Scientist: The starting design is a nanobody against a Streptococcus protein of the PF06279 family, possibly just one domain of it. The target sequence is MYQVIRMYGDLEPWWFLDDWKDDIVKVSSFENYYEALRYYKKEWLSLYKCYPQYDSRSRIMTAFWNQKDQRWCEECGDFLQQYDSIALLKNWRNIPKKWYRPGYSRRYDKTCTHPKRHKIRRKLQD

The nanobody sequence is QVQLQESGGGLVQAGGSLRLSCAASGSTFRKTISGWYRQAPGKQREFVAISYAGRTKHAGSVKGRFTISRDNAKNTVYLQMNSLEPEDTAVYYCNVNRRGVDYWGQGTQVTVSA

Folding the sequences together gives this model.
Amino acid sequence: MYQVIRMYGDLEPWWFLDDWKDDIVKVSSFENYYEALRYYKKEWLSLYKCYPQYDSRSRIMTAFWNQKDQRWCEECGDFLQQYDSIALLKNWRNIPKKWYRPGYSRRYDKTCTHPKRHKIRRKLQD
Amino acid sequence: QVQLQESGGGLVQAGGSLRLSCAASGSTFRKTISGWYRQAPGKQREFVAISYAGRTKHAGSVKGRFTISRDNAKNTVYLQMNSLEPEDTAVYYCNVNRRGVDYWGQGTQVTVSA
């Protein structure tokens, strides 16, 4: 049984703190891995259109964020970055390592894109 | 750069308690994932506990016996170790993960005698 999990909170999806399920906002379950992966990719593209930054990890997990989306953390005395995340799990655990794929990320505004590096293009002035 | 200094290790009899401390300089624990790992002789370094923003995770082997806490004003992370067993004998390392980069202390030896 596979789960595609949507999460929102102050940590990326791969840390799995003891209370990590409190960050879950949606669960979709599948018997077939490829059906789960197809659904993950569909949801991934939807998030990609809504967020300028993301970090996609090899275990089929991605954190998306906007730098403006921050929450005051009274215990920290500072603001914490908020993440809208998606993860594919097998029986509520990481998928087998043999199914891992290369990770990739974008850490700057997509409106300042250059094809090779999604740089803050206006800032660099080439 | 982050510098980490562990203290509080030592020799203790089984069933005893120790409290480890880790003080940071050059950075703060406030916005970092921080905690403790250990390495027994001949074994790989293993996870013990981490904390972030008032939230925690403990390894199954220490849950209920060890408690991580932090004091942000003192920039210090603690590990309270109760009901110690000989299998807990290891070098304990403080760790900070800041923006995906791991920083490590020098380690403090904990030895639990039967």

With each chain numbered sequentially, how does it sit?

Colleague: These structures and binding effects all come from calculation rather than experiment. The binder's CDR2 lies along a target loop: Tyr52 meets Asp10 and Leu11, Ile50 and Lys57 rest on Leu17, and Arg55 forms salt bridges with Asp19 and the nearby helical Asp23. Binder Ile33 in CDR1 and Asn97 in CDR3 touch that loop's Trp15, while Lys31 pairs with Asp78 on a target strand.

Scientist: The first round is G54Y/K57I/H58A, all in CDR2. What happens?

Colleague: Computed binding goes down. Binder Gly54 has no steady contact and His58 only grazes target Asp18, but Lys57 lies against Leu17 and Asp18. Isoleucine removes a positive charge beside an acidic loop, which may matter, though the variant has no reliable pose to inspect.

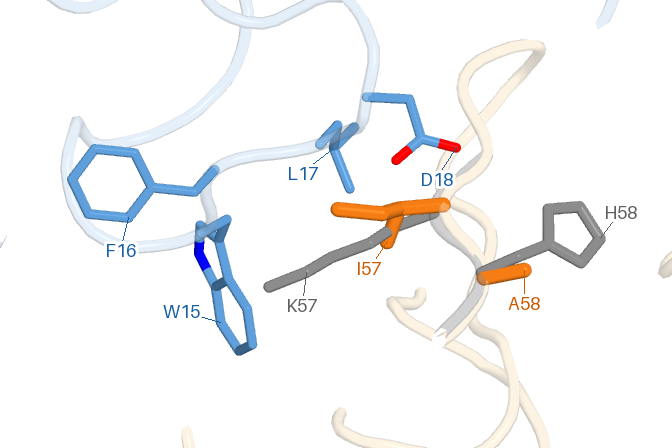
K57I and H58A laid onto the earlier pose near target Leu17 and Asp18, with old side chains gray, new ones orange and target residues blue. Dashes in these pictures mark polar contacts in a single prediction; the discussion ignores those that don't recur across predictions.

Scientist: What about Y52N/G54R/K57A?

Colleague: The calculation disfavors it, and the pose is again uncertain. Asparagine is probably too small to replace the binder's Tyr52 ring against target Asp10, Leu11 and Leu80, and alanine removes most of Lys57. The edits can't be separated.

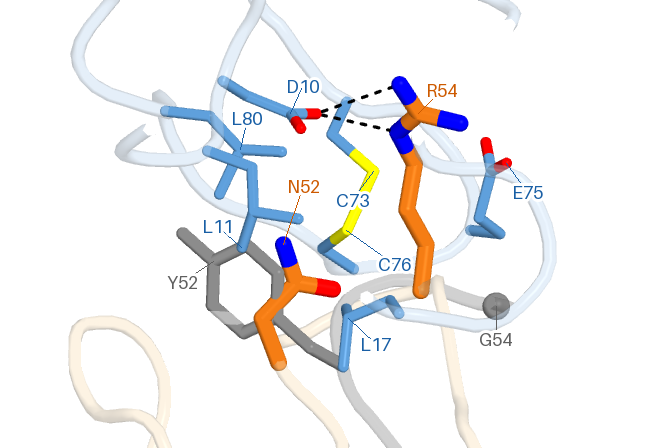
Y52N and G54R with target Asp10, Leu11, Glu75 and Leu80.

Scientist: And K31R/Y52W/G54D, which extends into CDR1?

Colleague: Computed binding drops, with no dependable placement. Binder Lys31 normally pairs with target Asp78 and hydrogen-bonds to the Phe79 backbone. Arginine keeps the charge but changes the geometry, tryptophan needs more room, and aspartate brings negative charge toward an acidic surface. Any could be responsible.

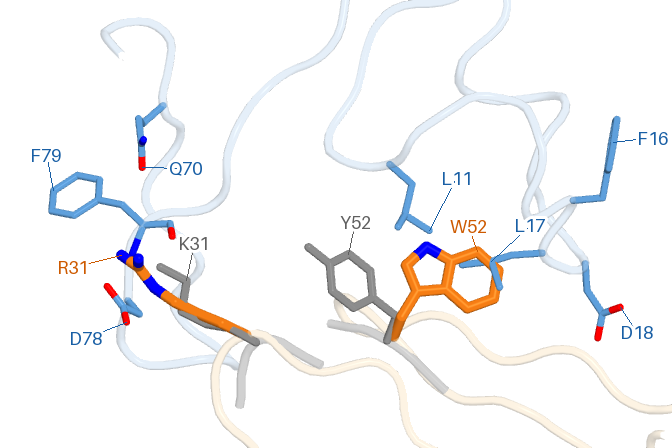
K31R and Y52W laid onto the earlier pose, with target Leu11, Asp78 and Phe79.

Scientist: How does Y52F/G54L/R55L fare?

Colleague: It is strongly disfavored by the calculation. Leucine cannot make the salt bridges from binder Arg55 to target Asp19 and Asp23. That is a plausible cause, but only an inference, since the edits come together and the pose is unresolved.

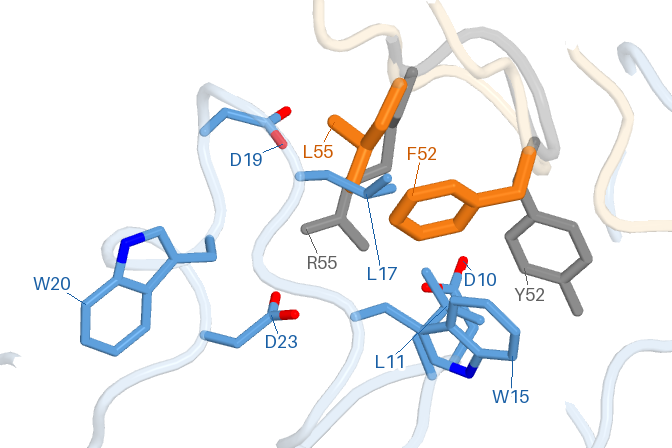
Y52F and R55L laid onto the earlier pose, with target Leu11, Leu17, Asp19 and Asp23.

Scientist: Next comes G54N/K57W/H58N.

Colleague: Computed binding falls. A bulky, neutral ring replaces the binder's flexible Lys57 beside target Leu17 and Asp18, and may fit poorly. With no trustworthy pose, the asparagines remain suspects too.

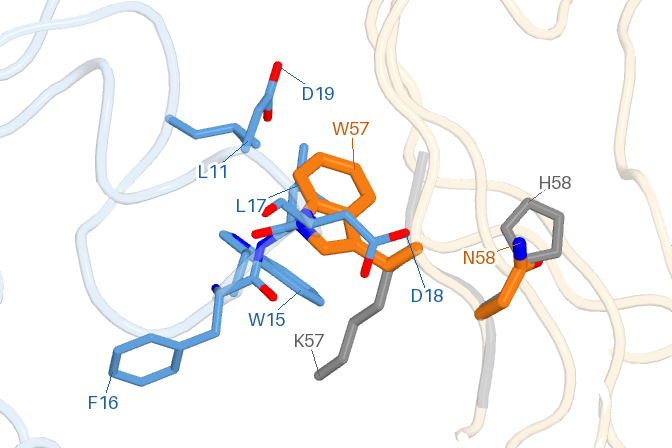
K57W and H58N laid onto the earlier pose, with target Phe16, Leu17 and Asp18.

Scientist: What does G54H/K57L do?

Colleague: The calculation disfavors this pair and settles on no clear pose. Leucine could in principle suit target Leu17, but lacks lysine's charge. Every replacement of binder Lys57 so far accompanies a loss of Gly54, so the cause is ambiguous. The start remains the incumbent.

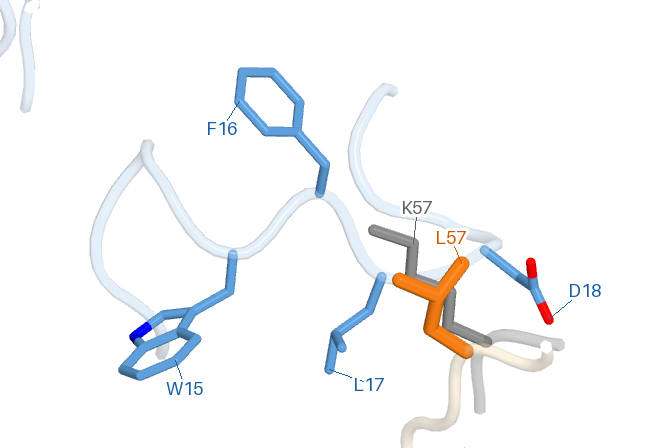
K57L beside target Trp15, Phe16, Leu17 and Asp18.

Scientist: And Y52F alone?

Colleague: Computed binding goes up, making this the incumbent. The binder's ring still sits against target Asp10, Leu11 and Leu80, but loses its hydrogen bond to the Asp10 backbone. Perhaps that bond doesn't repay the cost of taking a hydroxyl out of water. This also points to G54L or R55L as the trouble in the earlier round containing Y52F.

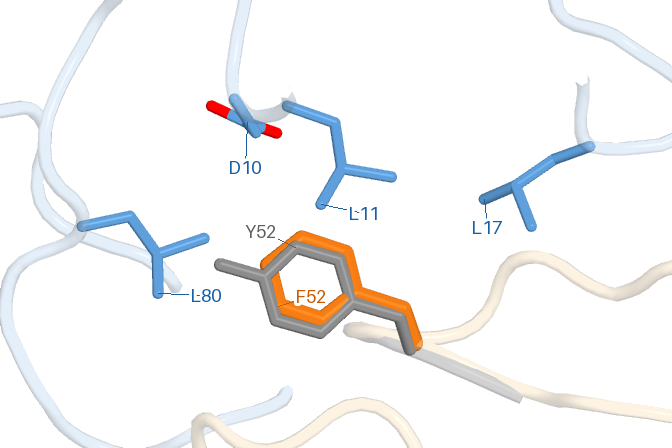
Y52F with target Asp10, Leu11, Leu17 and Leu80.

Scientist: On that background, what about K31H/I33D in CDR1?

Colleague: Computed binding goes down sharply, and the placement becomes unreliable. Histidine is shorter than binder Lys31 and mostly neutral, a poor partner for target Asp78. Aspartate puts a charge where Ile33 meets the hydrophobic Leu11 and Trp15. Both seem likely to cost something.

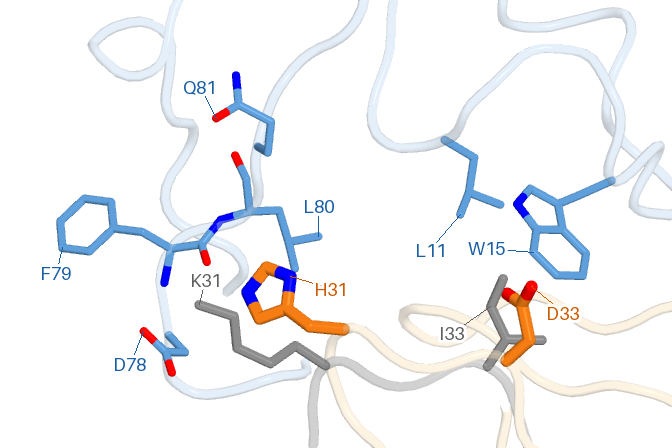
K31H and I33D laid onto the earlier pose, with target Leu11, Trp15, Asp78 and Phe79.

Scientist: Back in CDR2, how is G54K/H58Y?

Colleague: It is favored by the calculation and carried forward. Binder Lys54 now lies against target Glu75, which glycine doesn't reach. The charges are complementary, though no salt bridge appears. At binder position 58, histidine's backbone hydrogen bond to target Asp18 in the incumbent gives way to a light touch from tyrosine. The lysine is the more obvious explanation, but it isn't isolated.

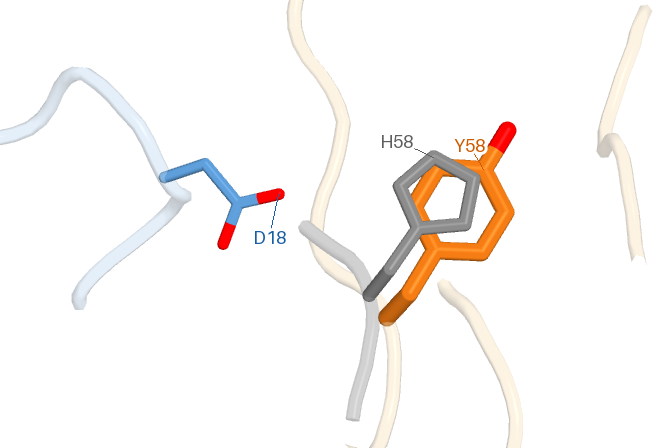
H58Y beside target Asp18.

Scientist: R30I/A53L/G100R has an edit in each CDR. What is the result?

Colleague: Computed binding rises, and all three join the incumbent. Binder Gly100 only brushes target Arg57, whereas Arg100 forms a salt bridge with Glu12, lies against Trp65 and hydrogen-bonds to Tyr83. Arginine suits such mixed acidic and aromatic sites.

Binder Ile30 trades a hydrogen bond to the target's Cys76 backbone for packing on that residue, which Lys31 now touches too. Binder position 53 shifts from target Glu75 to Cys73, while Lys54 loosens from Glu75 and Lys57 from Asp18. The credit belongs to the set.

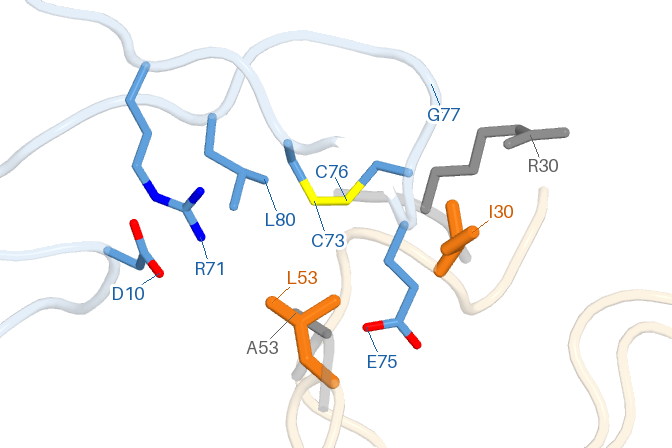
A53L and R30I with target Cys73, Glu75 and Cys76.

Scientist: What comes of I33V/K54S?

Colleague: Computed binding is essentially unchanged, so the incumbent stays. The binder's smaller Val33 keeps target Trp15 but loses Leu11, and Ser54 skims Glu75 just as the lysine does. Binder Leu53 picks up target Cys76, and Arg100 picks up Asp55, possibly offsetting the loss. Lysine at 54 looks dispensable here.

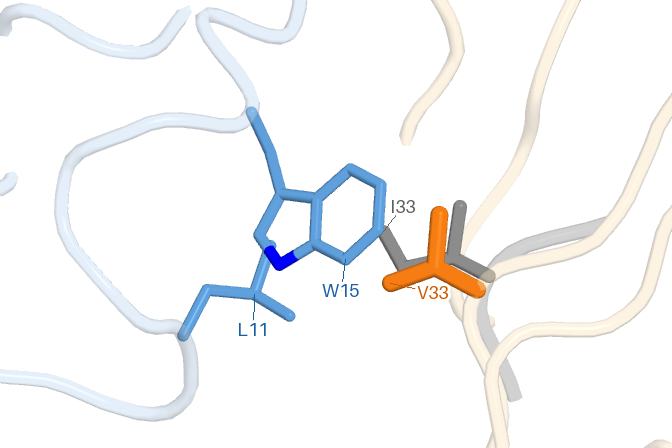
I33V with target Leu11 and Trp15.

Scientist: And K57P/R100S, in CDR2 and CDR3?

Colleague: The calculation disfavors it heavily and finds no convincing pose. In the incumbent, binder Lys57 hydrogen-bonds to the target's Trp15 backbone and rests on Phe16 and Leu17. Proline has no hydrogen-bond donor and constrains the chain. Serine is presumably too short to replace binder Arg100 across target Glu12, Trp65 and Tyr83.

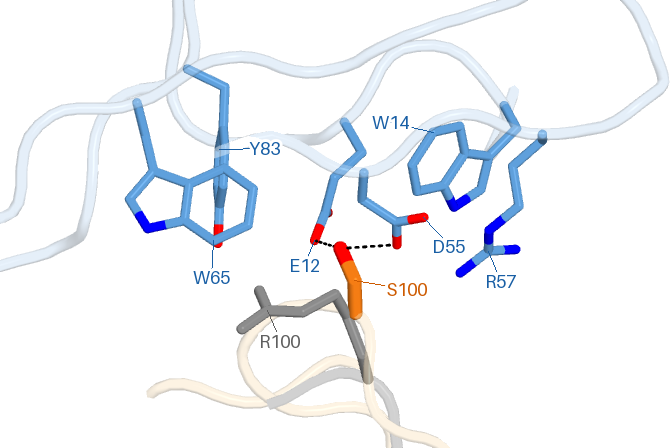
R100S with target Glu12, Trp65 and Tyr83.

Scientist: How about L53V/R55Y/R100Y?

Colleague: Computed binding falls a long way. Binder Tyr55 keeps target Leu17 but loses the salt bridges to Asp19 and Asp23. Binder Tyr100 leaves Glu12, Trp65 and Tyr83 for the target's Arg107, and Val53 moves from Cys73 to Glu75 and Cys76. The binder's Lys31 and Lys57 shed contacts as well. Aromatic bulk apparently doesn't make up for the lost charge pairing.

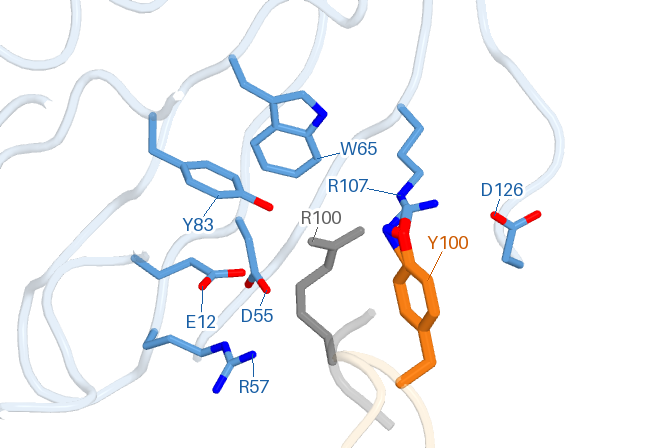
R100Y with target Glu12, Trp65, Tyr83 and Arg107.

Scientist: What does L53Q/R55K give?

Colleague: It is strongly disfavored by the calculation. Binder Lys55 is still positive and touches target Leu17, yet bridges neither Asp19 nor Asp23, suggesting that arginine's reach and forked tip matter. The polar Gln53 only skirts target Cys73, Glu75 and Cys76, and binder Lys31 loses Cys76, so the blame may be shared. A backbone hydrogen bond from binder Thr56 to target Asp18 doesn't compensate.

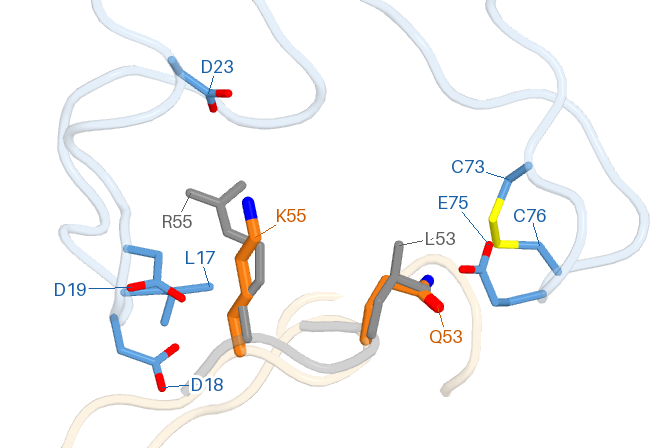
R55K and L53Q with target Asp19, Asp23, Cys73 and Cys76.

Scientist: And T32D/I33V in CDR1?

Colleague: Computed binding goes up, and this becomes the incumbent. Binder Val33 again keeps target Trp15 and gives up Leu11, while neither threonine nor aspartate at 32 makes steady contact. Binder Arg100 gains packing on target Trp14 and Asp55. Since I33V with K54S is neutral, Asp32 may help indirectly, but the local contacts don't explain the gain.

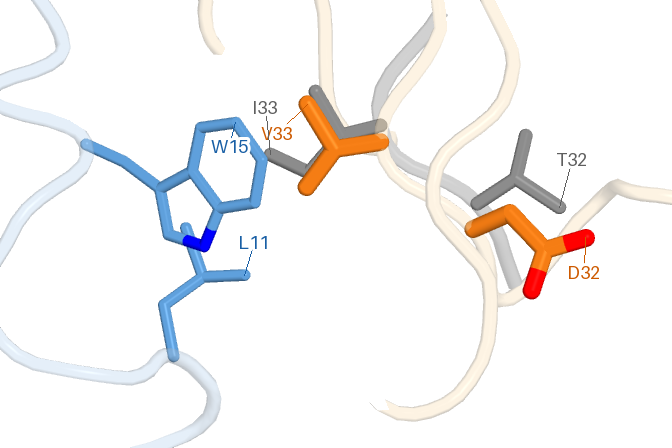
I33V and T32D with target Leu11 and Trp15.

Scientist: What happens with K54R/N97R, in CDR2 and CDR3?

Colleague: Computed binding declines. Binder Arg97 keeps asparagine's contact with target Trp15 but comes close to the target's Arg57, where like charges probably repel. Binder Arg54 only grazes target Glu75, which the incumbent's lysine rests against. Elsewhere in the binder, Arg100 loses its Glu12 salt bridge and Trp14 contact, and Phe52 loses Leu80.

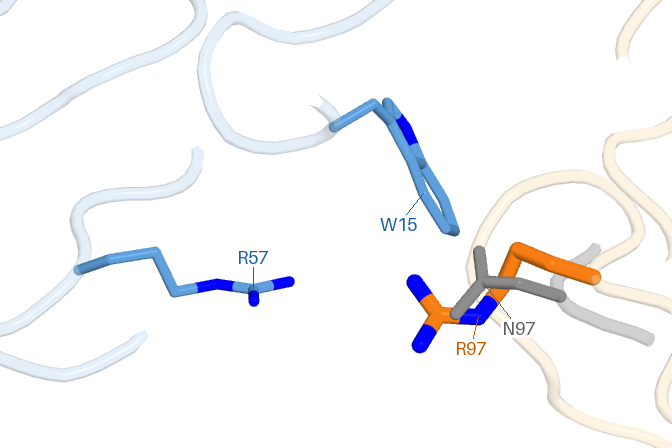
N97R with target Trp15 and Arg57.

Scientist: Which design is best overall?

Colleague: The one carrying R30I/T32D/I33V/Y52F/A53L/G54K/H58Y/G100R. Its computed binding is far above the start's, and its interface is confidently predicted. Its sequence is QVQLQESGGGLVQAGGSLRLSCAASGSTFIKDVSGWYRQAPGKQREFVAISFLKRTKYAGSVKGRFTISRDNAKNTVYLQMNSLEPEDTAVYYCNVNRRRVDYWGQGTQVTVSA

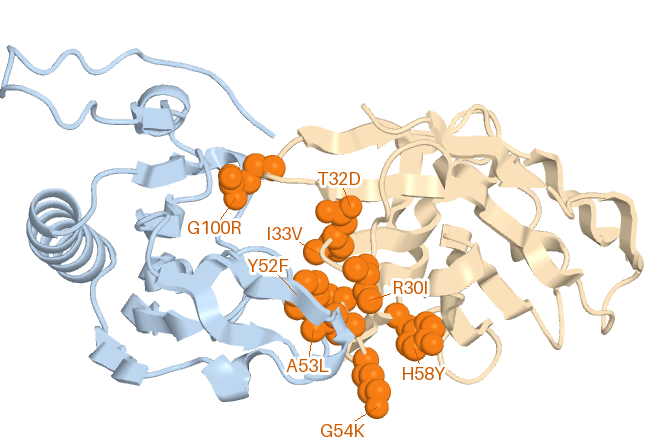
The whole final complex, with the target pale blue, the binder pale orange and side chains that differ from the start as orange spheres.

Scientist: So what does this target want from a binder?

Colleague: The predictions favor positive side chains placed precisely against its acidic groups: binder Arg55 for target Asp19 and Asp23, Lys31 for Asp78, and Arg100 for Glu12 and the surrounding aromatics. Between them they favor hydrophobic packing, with binder Phe52 on target Leu11 and Leu80, valine or isoleucine at 33 on Trp15, and Ile30 and Leu53 on Cys76 and Cys73. Binder Lys57 is worth keeping against target Phe16 and Leu17, while position 54 is more forgiving.

They argue against replacing binder Arg55, even with lysine, removing Arg100, putting charge at 33 or proline at 57, and adding a positive side chain at 97 near target Arg57. Only Y52F is tested alone, so the other preferences are inferred from combined edits.